Mutations in a minibinder designed against S23 ribosomal protein

The target is a bacterial protein annotated as S23 ribosomal protein. Its site is a helical surface where hydrophobic side chains lie among charged ones.

Target sequence: MQDVKIESFEDLRVWQAGIQLVKQIYLVSREGELGRDFGLKDQLRRAAVSIPTNIAEGFERRSRKEYVNFLNIAKGSAGEVRSLLRVALEIGYLNEPTYSQLSDQVVGISKMLFKQIESLNANL

Starting 88-residue binder: SLKAAIKRARKLAKKIKDVRAREALLTFIYLLREAVSKGLSSESAKEFLDEILKVIKVAMNSDPENSKKYKSLLAELKFIEAEVDSLQ

The site's nonpolar middle includes target Trp15, Ile19, Val22, Val49 and Pro52, with basic Lys23, Arg30 and Arg45 toward one side and acidic Glu57 and Glu60 toward the other. All structures and binding outcomes here are predictions, without experimental measurement. Every mutation is in the binder, and each mutant is compared with the parent sequence, the best design up to that point.

The first mutant combines Arg10→Pro, Arg20→His and Leu31→Trp. Arg10 in helix 1 forms a salt bridge with target Glu10; in helix 2, Arg20 grazes target Glu57 and Leu31 rests against target Ile19, Val22 and Lys23. The set is predicted to impair binding. The binder shifts, Pro10 loses the bridge, Trp31 misses target Val22, and His20 reaches target Tyr26 and Arg46. A helix-disrupting proline or an oversized indole could be responsible.

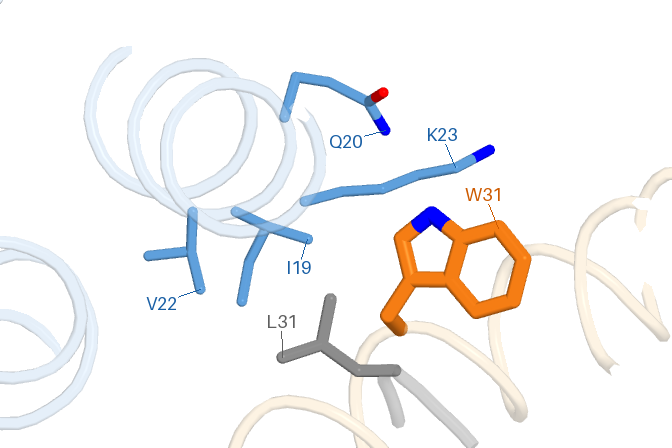
Leu31→Trp near target Ile19, Val22 and Lys23, with the old side chain gray, the new one orange and target residues blue. Dashes in these pictures mark polar contacts in a single prediction; the description keeps to bonds found in a majority of the models.

Arg33→Asn changes a residue with no lasting target contact, while Ser44→Tyr, in helix 3, replaces a hydrogen-bond partner of target Arg30. The predicted effect is negative. Asn33 stays uninvolved and Tyr44 lies against target Leu27, but both the hydrogen bond and the contact of binder Glu43 with target Arg30 disappear. The ring may be too bulky here.

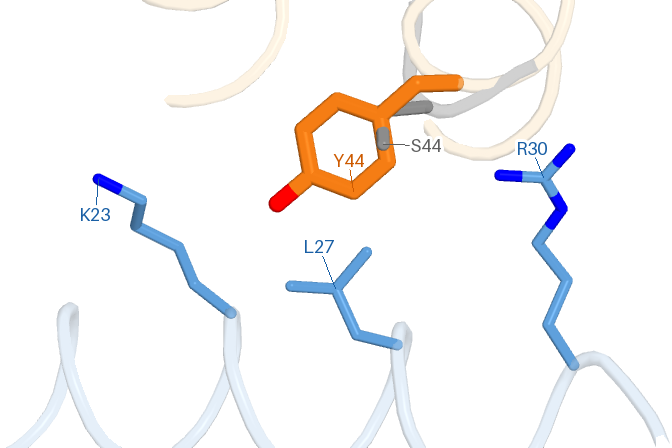
Ser44→Tyr beside target Lys23, Leu27 and Arg30.

Val19→Lys alters a helix 2 contact with target Glu57, and Glu47→Lys a helix 3 residue that forms salt bridges with target Arg30 and Arg45. Together they are expected to hurt greatly, leaving no reliable binding arrangement. Placing a positive charge between the arginines is the likeliest cause.

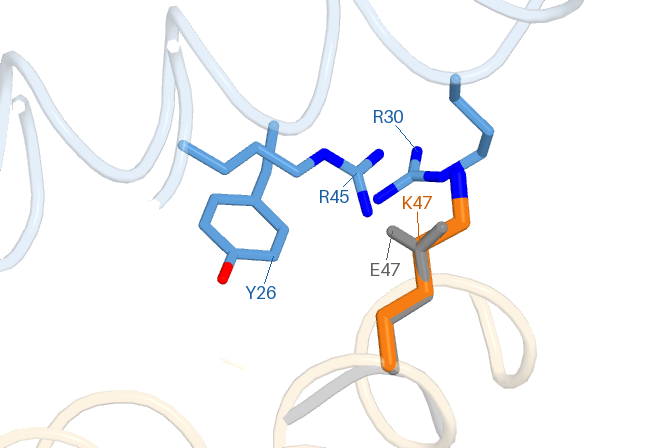
Glu47→Lys overlaid on the parent's pose, with target Tyr26, Arg30 and Arg45.

Glu47→Phe revisits that arginine-bound position, accompanied by Phe48→Tyr, whose original ring leans on target Tyr26. This pair is predicted to impair binding severely, and the binder's placement becomes uncertain. Phenylalanine cannot balance the arginines' charge, and the added hydroxyl at 48 may be awkward to bury.

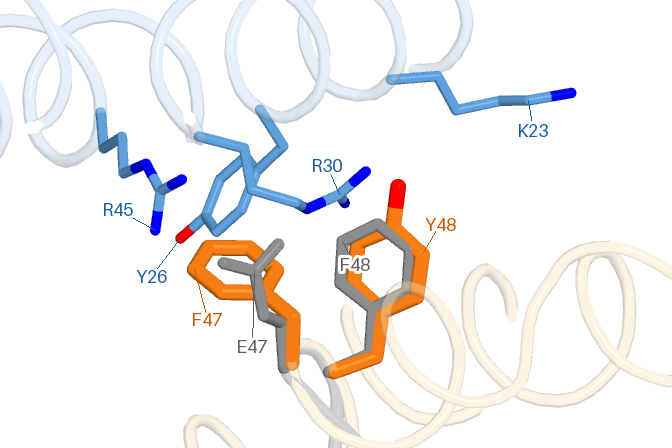
Glu47→Phe and Phe48→Tyr overlaid on the parent's pose, with target Tyr26, Arg30 and Arg45.

Glu34→Leu and Leu40→Glu exchange residue types around target Lys23, which pairs with Glu34 in helix 2 and only brushes Leu40 in the following loop. The exchange is predicted to improve binding, and both mutations enter the parent sequence. Glu40 takes over the salt bridge, while Leu34 lightly meets target Ile19 and Gln20. Plausibly, this preserves charge pairing while putting a nonpolar group beside the hydrophobic patch.

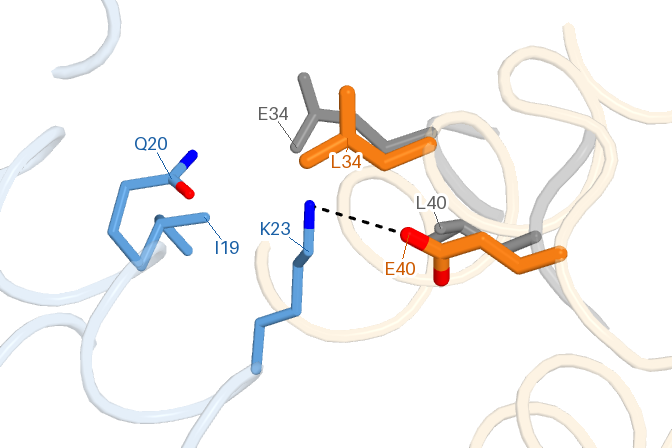
Glu34→Leu and Leu40→Glu near target Ile19, Gln20 and Lys23.

Ser44→Ile and Glu51→Asp alter helix 3 residues that hydrogen-bond to target Arg30 and Tyr26, respectively. The predicted effect is strongly negative, with no dependable model of the complex. Aspartate may be too short to reach the tyrosine, and isoleucine, branched close to the backbone, may fit poorly.

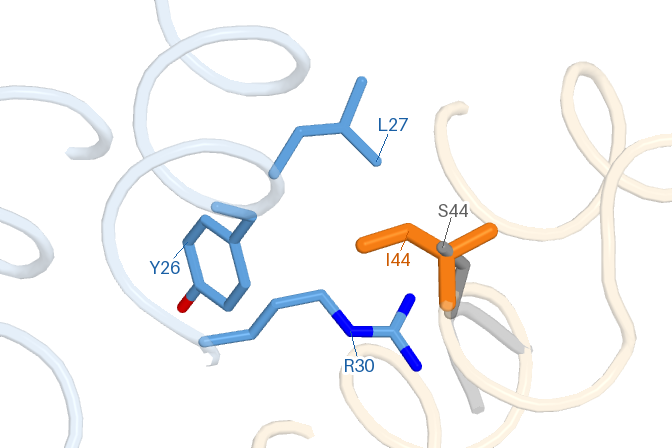
Ser44→Ile beside target Tyr26, Leu27 and Arg30.

Leu26→Ala and Glu51→Ala trim the helix 2 side chain lying on target Phe9 and the glutamate that nestles against and hydrogen-bonds to target Tyr26. The pair is expected to hurt considerably. No convincing docking emerges, probably because methyl groups cannot supply the same contacts with either ring.

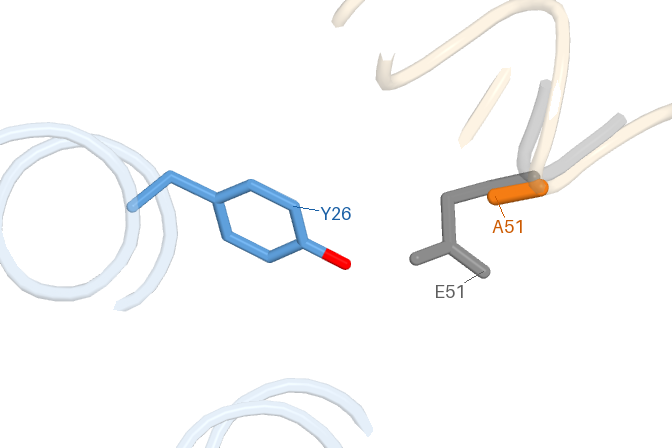
Glu51→Ala opposite target Tyr26.

Val19→Ala, Ala24→Ser and Thr27→Glu all fall in helix 2. Val19 meets target Glu57, Ala24 skims target Thr53, and Thr27 sits on target Pro52 and Thr53. Binding is predicted to be greatly impaired, and the complex is ill defined. Burying a charge at 27 is a plausible cause, though not separable from the other changes.

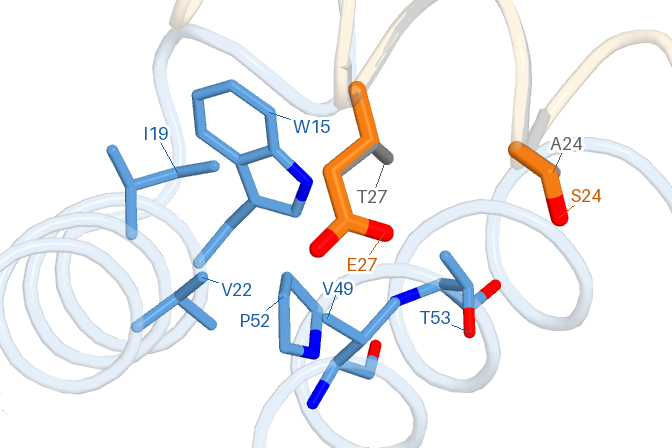
Thr27→Glu and Ala24→Ser overlaid on the parent's pose, with target Ile19, Pro52 and Thr53.

The next mutant carries Arg20→Tyr, Leu26→Val and Glu43→Asp. The original residues, in order, graze target Glu57, cover target Phe9, and lie along target Arg30 near the like-charged target Glu31. The predicted effect is negative. Val26 and Asp43 still meet target Phe9 and Arg30, while Tyr20 reaches target Thr53, which binder Thr27 no longer touches. That loss may matter, but the contacts offer no clear explanation.

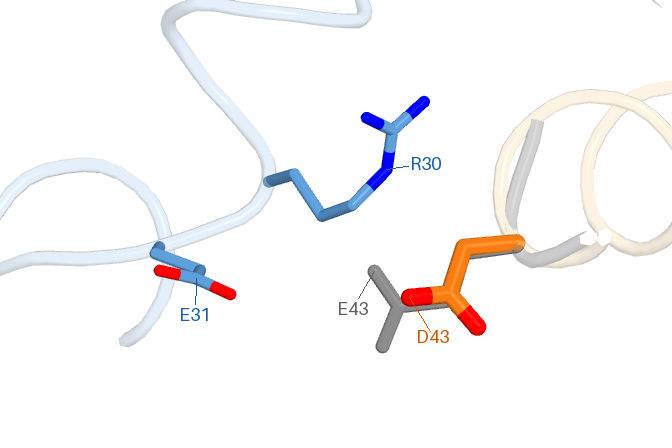
Glu43→Asp beside target Arg30 and Glu31.

Thr27→Val swaps a hydroxyl for a methyl over target Pro52 and Thr53, and Val36→Ala shortens a helix 2 residue with no persistent target contact. These are expected to help, and both are carried forward. Val27 keeps the earlier contacts and adds target Ile19, suggesting that a nonpolar group of the same size suits this hollow. The gain comes despite binder Glu40 losing its bridge to target Lys23 and binder Glu47 losing contact with target Tyr26.

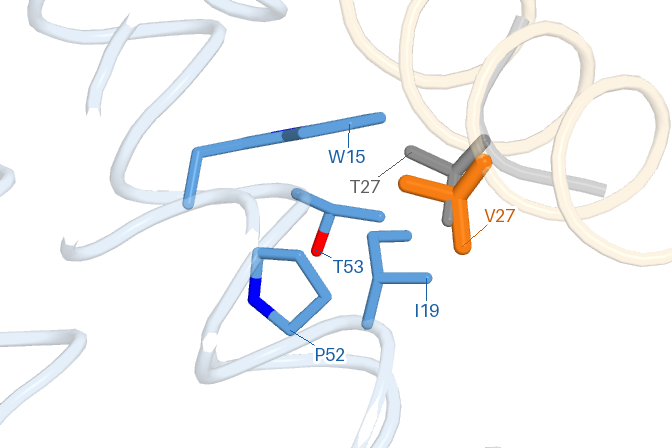
Thr27→Val among target Trp15, Ile19, Pro52 and Thr53.

Glu23→Tyr, Val27→Arg and Glu40→Trp each add bulk. Glu23 in helix 2 lies against target Phe9, Thr53, Ala56 and Glu57, near Glu60; Val27 occupies the hollow; and Glu40 now only skirts target Lys23. A large impairment of binding is predicted, with no trustworthy placement. Arginine in particular seems too long and too charged for valine's space.

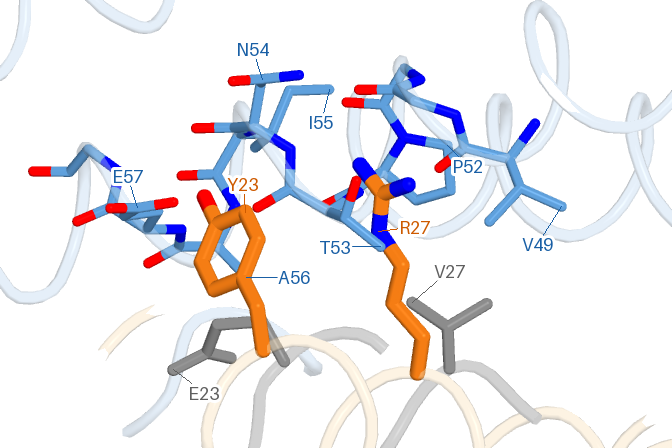
Glu23→Tyr and Val27→Arg overlaid on the parent's pose, with target residues from Val49 to Gly58.

Val19→Ala returns alongside Val27→Ile and Leu31→Ser, changing the contact with target Glu57 and the neighboring side chains that share target Ile19. The predicted effect is sharply negative, and the binder finds no definite position. Serine probably leaves the hydrophobic middle poorly covered, so isoleucine cannot be judged separately.

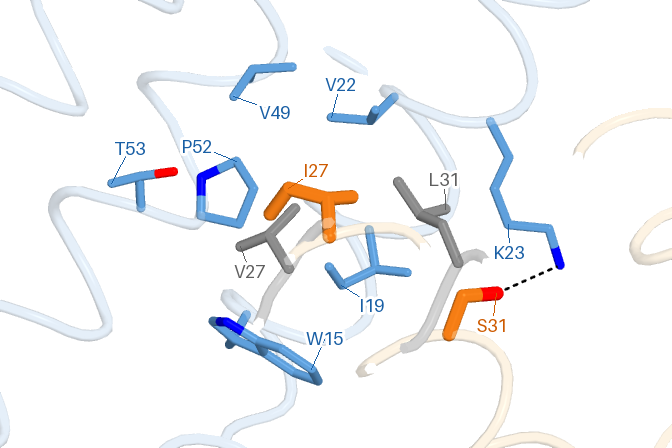
Val27→Ile and Leu31→Ser among target Ile19, Val22, Lys23, Pro52 and Thr53.

Glu47→Gly and Glu51→Met replace the helix 3 acids that engage target Arg30, Arg45 and Tyr26. This is expected to hurt badly, and the modelled interface becomes unreliable. Neither replacement can reproduce the carboxylate's interactions, and glycine may also loosen the helix.

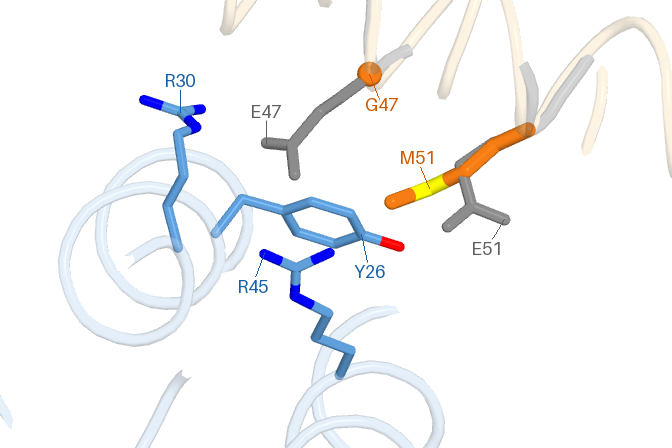
Glu47→Gly and Glu51→Met overlaid on the parent's pose, with target Tyr26, Arg30 and Arg45.

Val19→Leu enlarges the residue next to target Glu57, while Tyr30→Arg replaces a helix 2 ring resting on target Glu10, Trp15 and Ile19. The mutant is predicted to impair binding markedly and yields no credible arrangement. Arginine probably substitutes poorly for a broad ring on this mostly nonpolar surface, although leucine may contribute.

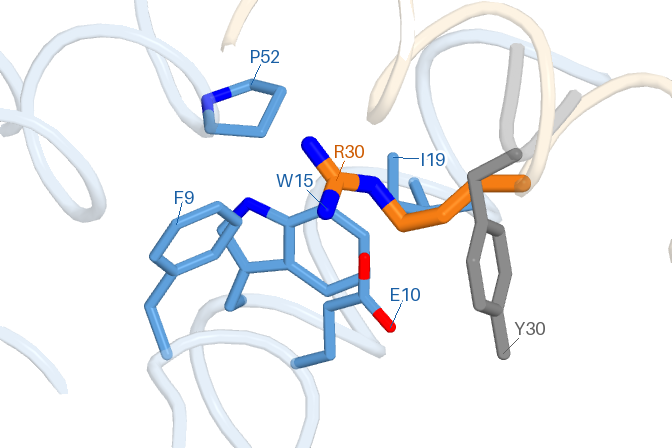
Tyr30→Arg overlaid on the parent's pose, with target Glu10, Trp15 and Ile19.

Ala24→His, Lys38→Glu and Ser44→Leu come together. Ala24 is in slight contact with target Thr53, Lys38 in helix 2 has no stable partner, and Ser44 hydrogen-bonds to target Arg30. The predicted effect is positive, and all three join the parent sequence. His24 settles on target Thr53, Glu38 forms a salt bridge with target Lys23, and Leu44 meets target Leu27. Binder Glu43 is also no longer close to target Glu31. Any of these could contribute. Tyrosine at 44 also reached target Leu27, so that contact alone does not ensure a gain.

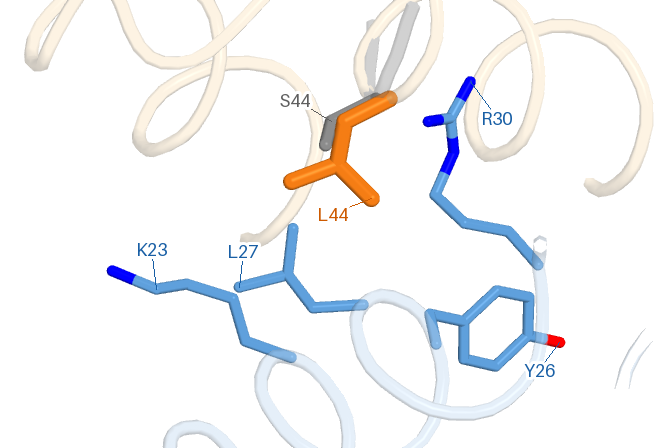
Ser44→Leu beside target Tyr26, Leu27 and Arg30.

Glu23→Lys reverses a charge that lies against target Phe9, Ala56 and Glu57 and near Glu60, and Tyr30→Ile replaces the ring on target Glu10, Trp15 and Ile19. The combination is expected to hurt substantially. Lys23 gains a salt bridge with target Glu57 and touches Thr53 but leaves Phe9 and Ala56, while Ile30 loses target Ile19. The lost nonpolar contacts appear to outweigh the better charge match.

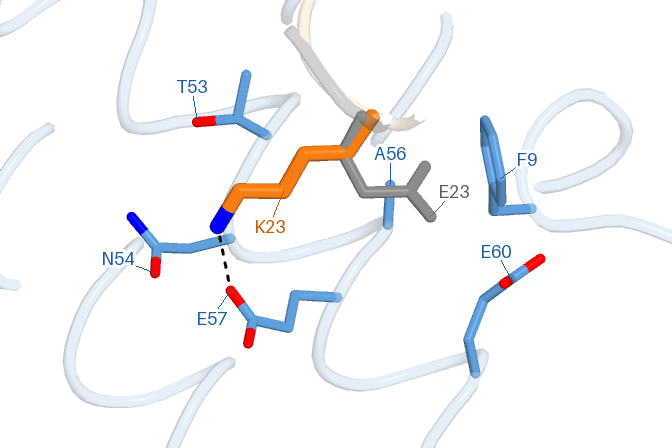
Glu23→Lys near target Phe9, Ala56, Glu57 and Glu60.

The best design overall carries Ala24→His, Thr27→Val, Glu34→Leu, Val36→Ala, Lys38→Glu, Leu40→Glu and Ser44→Leu. It is predicted to bind far better than the starting design, with a confidently modelled interface.

Final binder sequence: SLKAAIKRARKLAKKIKDVRAREHLLVFIYLLRLAASEGESSELAKEFLDEILKVIKVAMNSDPENSKKYKSLLAELKFIEAEVDSLQ

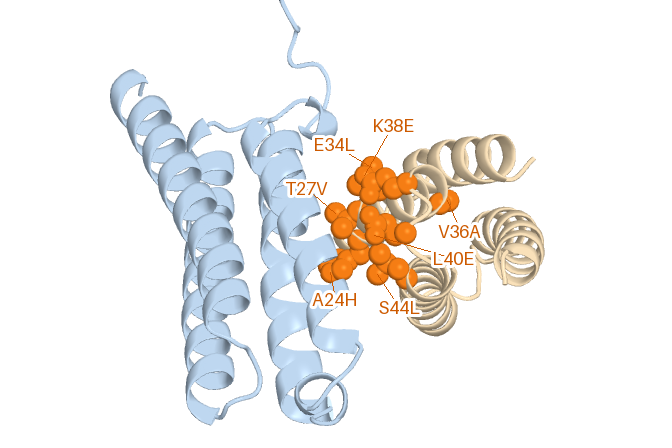
The final complex, with the target pale blue, the binder pale orange and side chains that differ from the start as orange spheres.

Because mutations were always combined, the preferences of individual positions are inferred. The predictions favor close nonpolar packing along binder helix 2: leucine at 26 on target Phe9, valine at 27 on target Ile19, Pro52 and Thr53, tyrosine at 30 on target Trp15 and Ile19, and leucine at 31 on target Ile19, Val22 and Lys23. Binder Phe28 and Phe48 add aromatic contacts with target Tyr26, while histidine at 24 and leucine at 44 are compatible with target Thr53 and Leu27.

Around this core, the predictions favor glutamate at binder position 47 for target Arg30 and Arg45, at 51 for target Tyr26, and at 38 for target Lys23. Binder Arg10 and Arg22 pair with target Glu10 and Glu60. Binder Val19 and Glu23 seem best retained, since every mutant altering either is predicted to be much worse. The changes to avoid are charge at 27, shrinking or polarizing the hydrophobic core, large rings at 31 or 44, removing or shortening the acids at 47 and 51, and trading nonpolar contact for a new salt bridge.